The target was the FKBP-type domain of trigger factor, a chaperone and prolyl isomerase, from Legionella pneumophila subsp. pneumophila.

Target sequence: GDKVVIDFQGFLDDKPFQGGSAEGYELVIGSGSMIPGFEDGIVGGKIDKPFDIKVSFPEDYGHKDLAGKEATFKITIKKIMEGKLP

Its site combined hydrophobic residues, including F8, Y25, I35, F38 and Y61, with exposed backbone along strands and loops. The binder was an antibody Fv.

Starting design: VH: EVQLVESGAEVKKPGSSVKVSCMASGGSILANVFSWVRQAPGQGLEWMGGILPLLADKNYAQKFQGRVTITADASTSTVYMELSSLRSEDTAVYYCARRNLKTLDDSEPTYEEVWGQGTTVTVSS VL: QSALTQPASLSGSPGQSITISCSGSSSDLLSSNNVSWYQQHPGKAPKLIIYDVSKRPSGVSDRLSGSKSGTTASLTISGLQAEDEADYYCSSYLGSLNLVFGGGTKLTVL

Binder residues are prefixed HC (heavy chain) or LC (light chain) and numbered sequentially along each chain; unprefixed residues are the target's. Each variant was compared with its parent, the best design up to then. All structures and binding effects were computed, and none was tested experimentally.

## Variant 1

HC L55S + LC N34R replaced a leucine lying against F8, I35 and F38 and an asparagine with no steady target contact. Predicted affinity dropped sharply. No reliable pose emerged, plausibly because small, polar serine could not cover that hydrophobic patch.

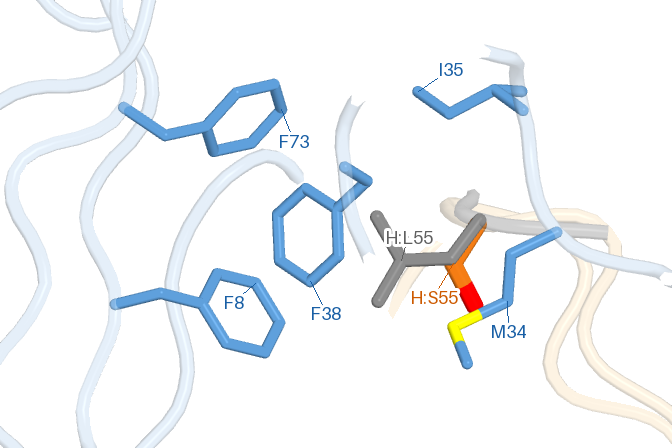
HC L55S, overlaid on the parent's pose near F8, I35 and F38, with the old side chain gray, the new one orange and target residues blue. Only one of the repeated predictions is pictured each time, with dashes for its possible hydrogen bonds; the discussion ignores those that don't recur across predictions.

## Variant 2

HC L52I + LC G95K altered a leucine touching Y25 and a glycine grazing E26. Our calculations indicated that the pair strongly disfavored complex formation. Isoleucine still met Y25 and lysine reached V28, but backbone hydrogen bonds from HC A56 to S33 and LC L94 to K3 disappeared, suggesting subtly displaced loops.

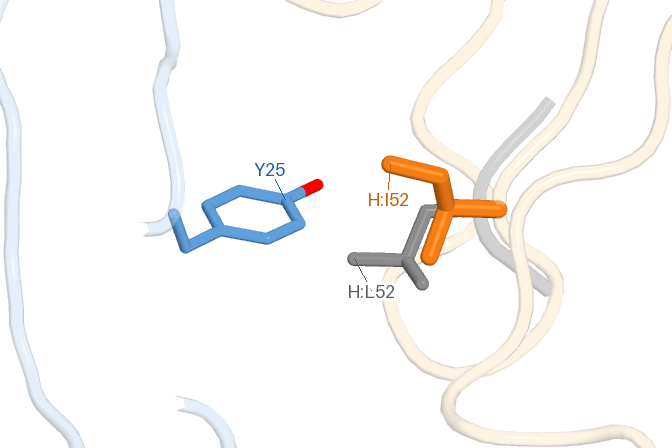
HC L52I beside Y25.

## Variant 3

HC L55V + HC K58H + LC S96V changed the leucine on the F8 patch, a lysine whose backbone bonded to S33, and a serine hydrogen-bonded to E26. Modeled affinity was far below the parent's. Histidine added contact with S33, but HC V55 fell short of F8 and LC V96 lost the E26 bonds. Either loss could have mattered.

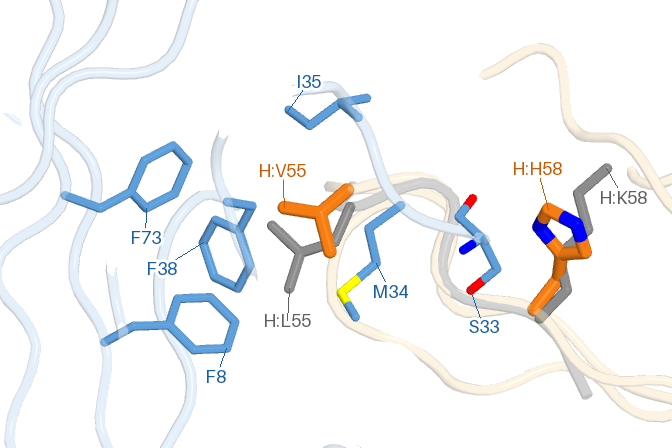
HC L55V + HC K58H among F8, S33, I35 and F38.

## Variant 4

HC D57F + LC S96L removed two hydrogen-bonding side chains: the aspartate bonded to Y25 and touched M34, and the serine bonded to E26. The predicted outcome was a large loss. The complex could not be modeled confidently. Neither new side chain could hydrogen-bond, a possible cause.

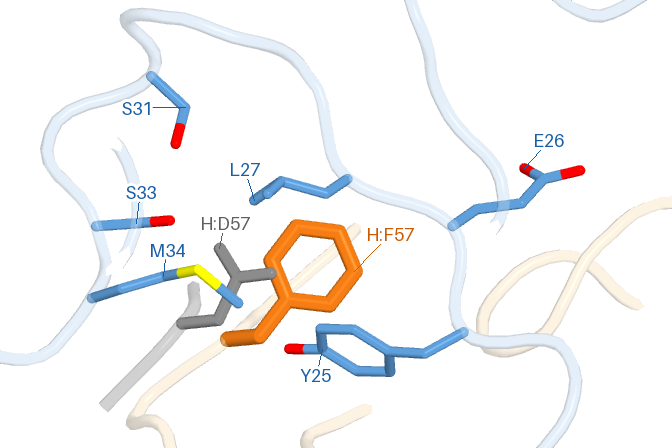
HC D57F near Y25, S33 and M34.

## Variant 5

HC D57F + HC K102Y + LC L94M replaced that aspartate again, along with residues whose backbones bonded to E23 and K3, respectively. The computed verdict was strongly unfavorable. Again no dependable pose formed. The shared mutation cast suspicion on phenylalanine at HC 57, though it was never tested alone.

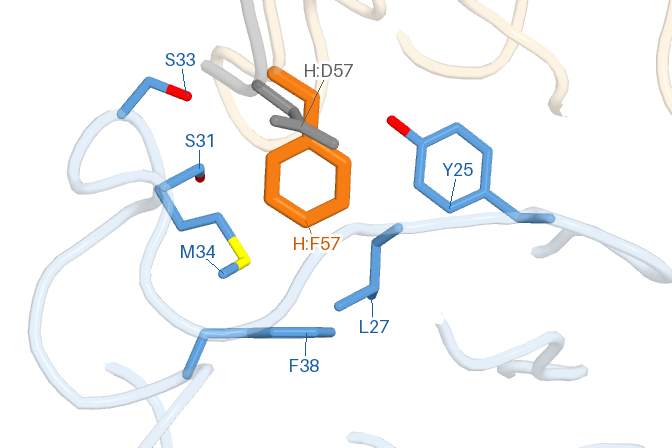
HC D57F with Y25, M34 and F38.

## Variant 6

HC A56I + LC G95D enlarged an alanine whose backbone bonded to S33 and the glycine grazing E26. Under these mutations, predicted affinity rose, and this variant became the parent. Isoleucine gave up the S33 bond but reached I35 and Y61, while aspartate settled against E26 despite their like charges. Added hydrophobic burial was a plausible reason, although neither mutation was isolated.

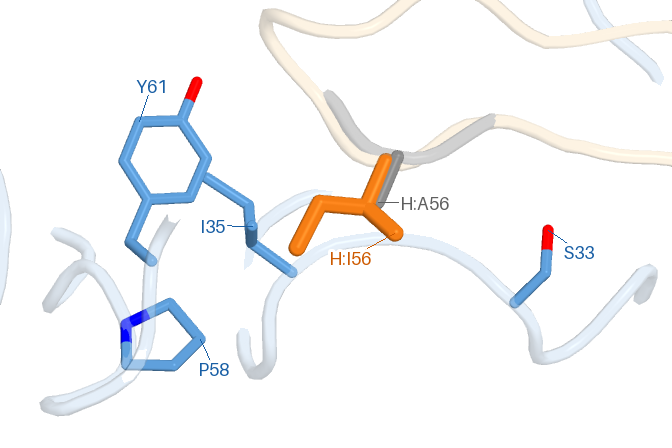
HC A56I among S33, I35, P58 and Y61.

## Variant 7

HC L101Y + LC L94F put aromatic rings in place of two leucines, one lying on A22 and Y25, the other backbone-bonded to K3. Calculations indicated that this disfavored complex formation. Those contacts survived and the rings added G24 and P86, respectively, while HC L104 left D7. The contacts offered no clear explanation.

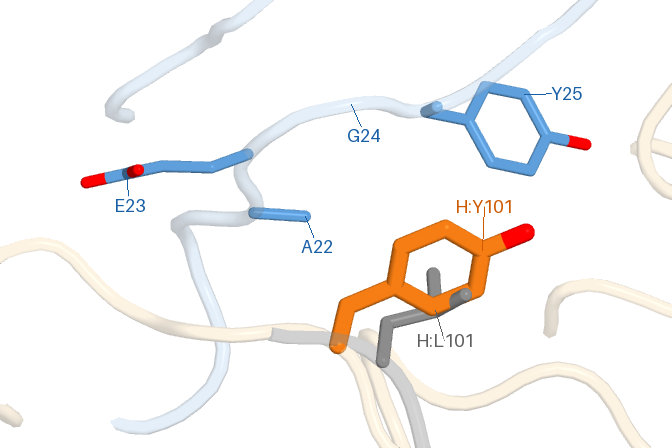
HC L101Y beside A22, G24 and Y25.

## Variant 8

HC L30R + LC S96D introduced charges at a leucine touching G19 and H63 and at the serine bonded to E26. Affinity in the model was much lower than the parent's. Arginine gained hydrogen bonds to Q18 and H63 and a salt bridge to D65. However, aspartate sat close to the negative E26, and backbone bonds from LC 96 to E26 and HC A74 to G62 vanished. Repulsion and lost backbone pairing may have outweighed the gains.

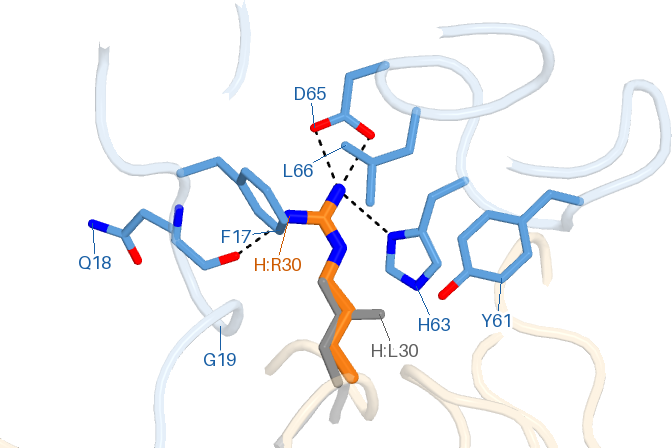
HC L30R near Q18, H63 and D65.

## Variant 9

HC L54S + HC K58Q changed a leucine nestled among F8, F17, G20 and F57, its backbone bonded to Y61, and the lysine bonded to S33. The computed result was a loss relative to the parent. Both replacements merely brushed the target, and HC L55 lost F38 and its I35 backbone bond. Serine probably left the aromatic pocket underfilled, loosening the loop.

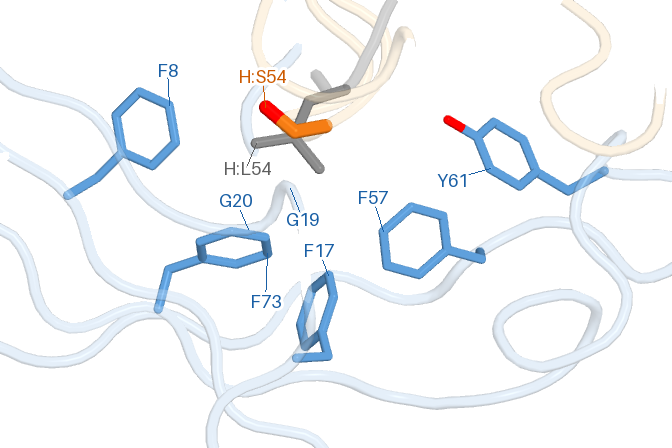
HC L54S among F8, F17, F57 and Y61.

## Variant 10

HC S28T + HC L52A + LC L94R altered a serine grazing G19, the leucine on Y25 and the leucine bonded to K3. The predicted verdict was decidedly unfavorable. Threonine reached Q18, the Y25 and K3 contacts persisted, and LC S96 lost some contact with E26. These modest changes hardly explained the drop, though arginine brought positive charge near K3.

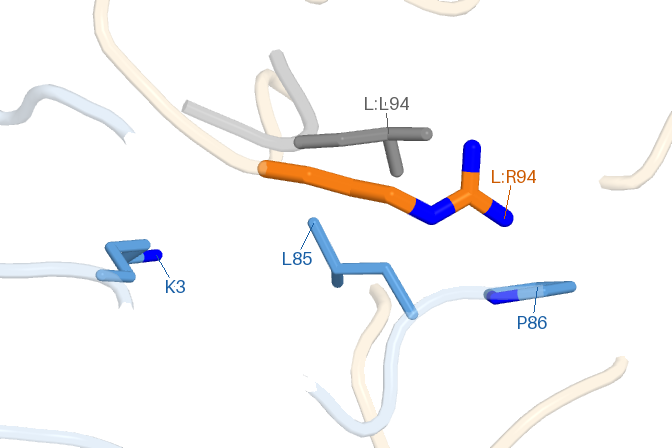
LC L94R near K3, L85 and P86.

## Variant 11

HC A31G + HC L55G + HC L101F changed an alanine grazing G19 and S21, the leucine contacting F8, F38 and F73, and the leucine on A22 and Y25. Modeled affinity fell steeply. HC G55 made only a backbone bond to Y61, HC I56 lost I35 and Y61, and HC F101 lost A22. Glycine at HC 55 likely both emptied the pocket and made the loop floppier.

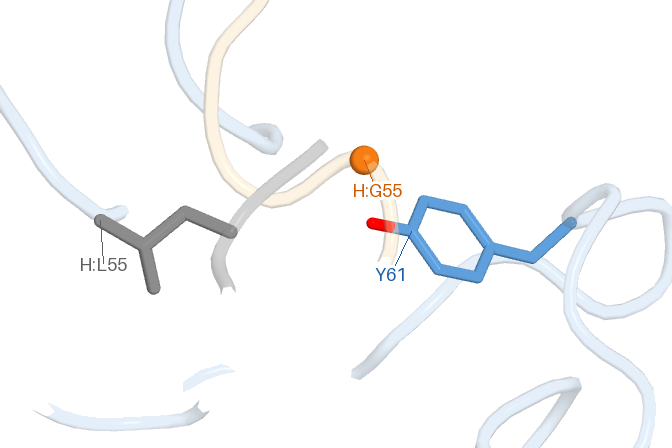
HC L55G near Y61, with the parent overlaid on the new pose.

## Variant 12

HC L55F + HC L104S + LC D28W replaced the same pocket leucine, a leucine spanning D7, Q9 and E23, and an aspartate skimming K84. Our calculations indicated weaker binding. Phenylalanine touched F8, I35 and F73 but lost F38 and the I35 backbone bond, while serine and tryptophan made only glancing contacts. The ring may have fitted poorly, and serine covered less of the strands.

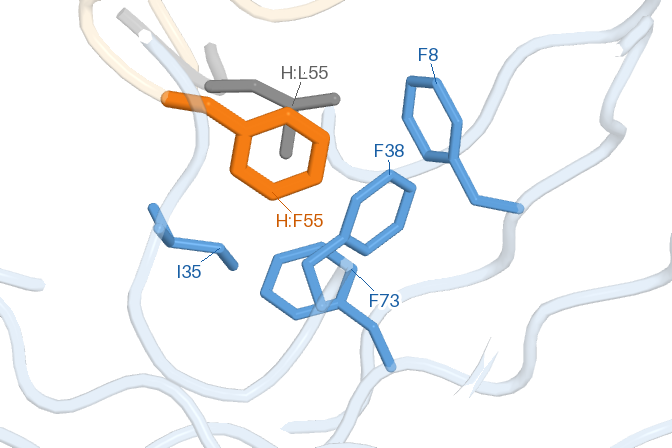
HC L55F among F8, I35, F38 and F73.

## Variant 13

HC L30S + HC L54E made two leucines polar, one on G19 and H63, the other in the aromatic pocket. Predicted affinity was well below the parent's. Serine lost H63, and glutamate touched just F8 and G19. Backbone bonds to Y61, I35 and S33 also disappeared. Placing a charge among aromatic rings was probably costly.

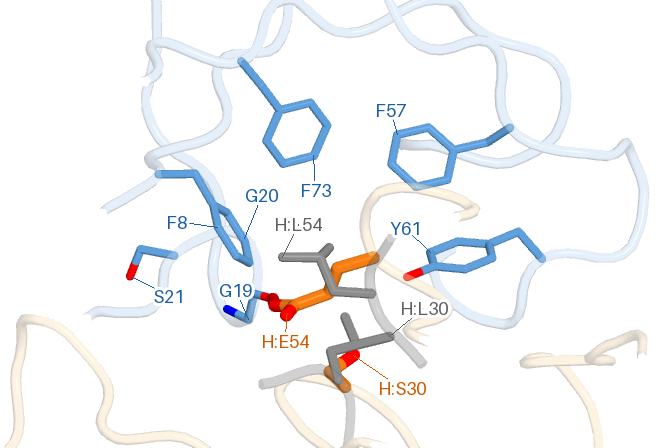
HC L54E + HC L30S, with F8, G19, F57 and Y61.

## Variant 14

HC S28N + HC V33S changed residues that only brushed G19 and Y25, respectively. The expected binding outcome was a loss. Asparagine bonded to the Q18 backbone, but serine made no steady contact and HC K58 lost its bond to S33. The valine may have helped support the neighboring loop.

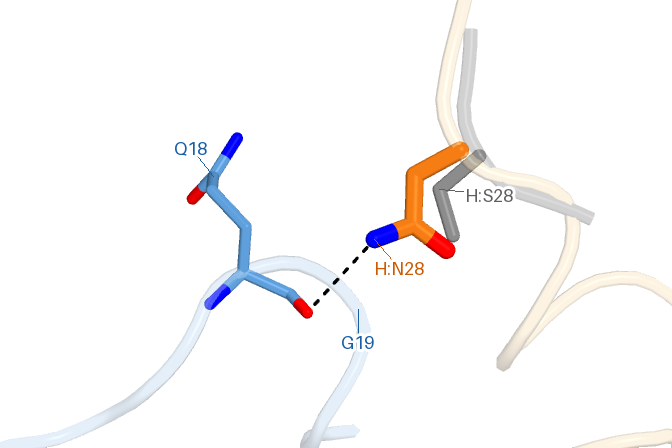
HC S28N beside Q18 and G19.

## Variant 15

HC L30A + HC L52P replaced the leucine on G19 and H63 and the leucine on Y25. The computed verdict was very unfavorable. The pose shifted, both new residues scarcely met the target, and HC P53 and HC L54 lost their backbone bonds to Y61. A proline directly before HC P53 may have distorted the loop.

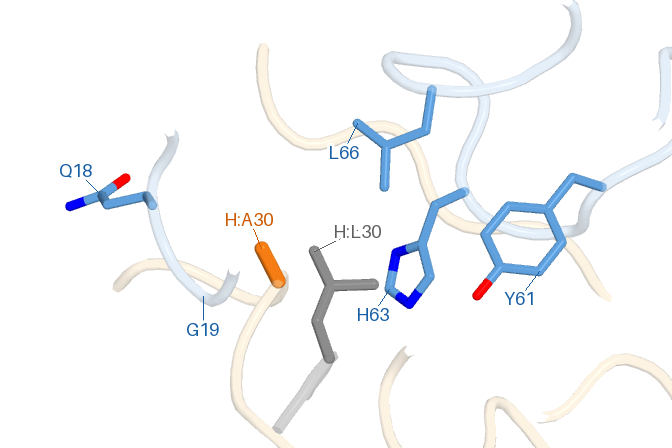
HC L30A near Q18, G19 and H63.

## Variant 16

HC D57N + HC K58T + HC N59Y changed the aspartate on Y25 and M34, the lysine bonded to S33, and an asparagine without steady contact. Predicted affinity increased, making this the new parent. HC N57 kept the Y25 hydrogen bond and added one to the S33 backbone, HC T58 paired backbones with S33, and HC Y59 rested on S31. Unlike aspartate, asparagine can donate a side-chain hydrogen bond, which may have suited this loop, but the three mutations could not be credited separately.

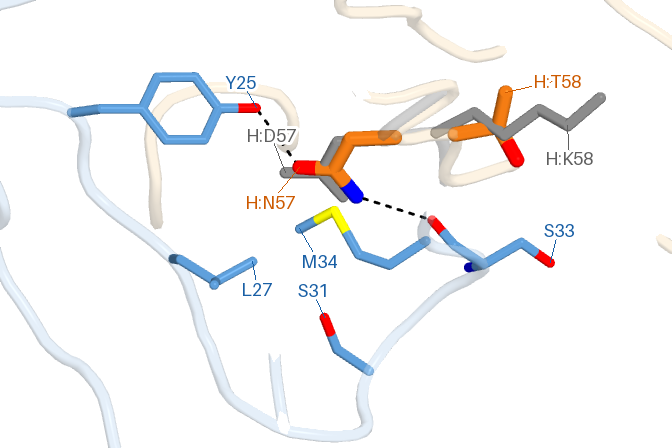
HC D57N + HC K58T near Y25, S33 and M34.

## Variant 17

HC L52S + HC L104Q + LC L94H replaced three leucines: one on Y25, one across Q9, S21 and E23, and one bonded to K3. Calculations indicated that complex formation was heavily disfavored. Serine still touched Y25, but glutamine and histidine made no steady contact and the pose moved. The leucines had probably helped hold the binder's orientation.

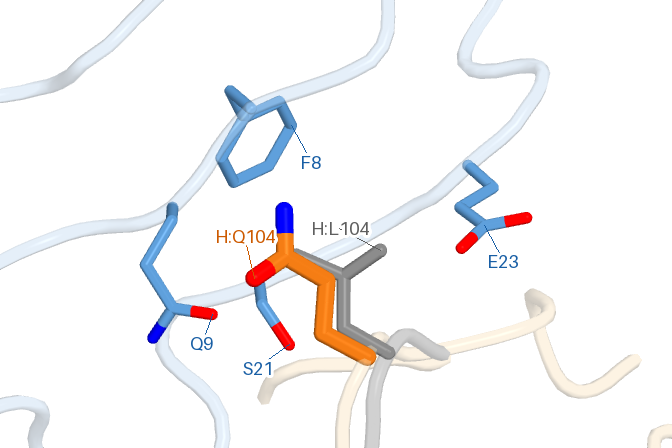
HC L104Q near Q9, S21 and E23.

## The resulting design

Variant 16 was the best overall, carrying HC A56I + HC D57N + HC K58T + HC N59Y + LC G95D. Its interface was modeled confidently, and it was predicted to bind better than the starting design.

Final design: VH: EVQLVESGAEVKKPGSSVKVSCMASGGSILANVFSWVRQAPGQGLEWMGGILPLLINTYYAQKFQGRVTITADASTSTVYMELSSLRSEDTAVYYCARRNLKTLDDSEPTYEEVWGQGTTVTVSS VL: QSALTQPASLSGSPGQSITISCSGSSSDLLSSNNVSWYQQHPGKAPKLIIYDVSKRPSGVSDRLSGSKSGTTASLTISGLQAEDEADYYCSSYLDSLNLVFGGGTKLTVL

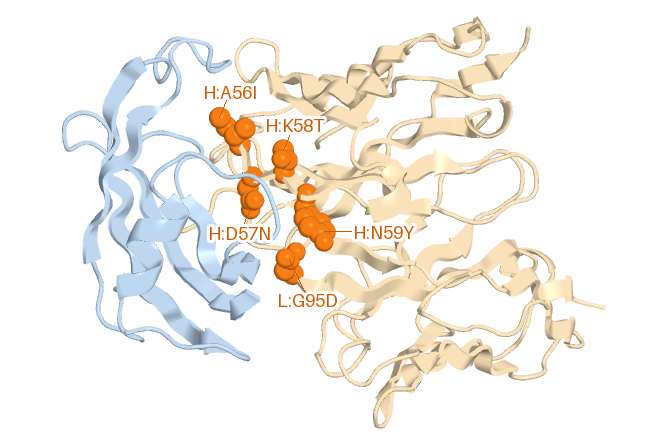
The final complex, with the target pale blue, the binder pale orange and side chains differing from the start as orange spheres.

## What the predictions favored

Because mutations always came in groups, preferences at single positions remained inferences. The second HC binding loop carried the interface. The predictions favored leucines at HC 54 and HC 55, filling the pocket around F8, F17, I35, F38 and F73, and isoleucine at HC 56 against P58 and Y61. Next came a small hydrogen-bonding residue at HC 57 for Y25 and S33, with threonine and tyrosine following along the S31 to S33 loop.

Around this core, they favored keeping leucines at HC 30, HC 52, HC 101, HC 104 and LC 94, with aspartate at LC 95 and serine at LC 96 to bond with E26. They disfavored small or charged residues in the pocket, phenylalanine at HC 55 or HC 57, negative charge at LC 96, and new peripheral contacts gained at the expense of backbone bonds to E26, I35, Y61 or G62.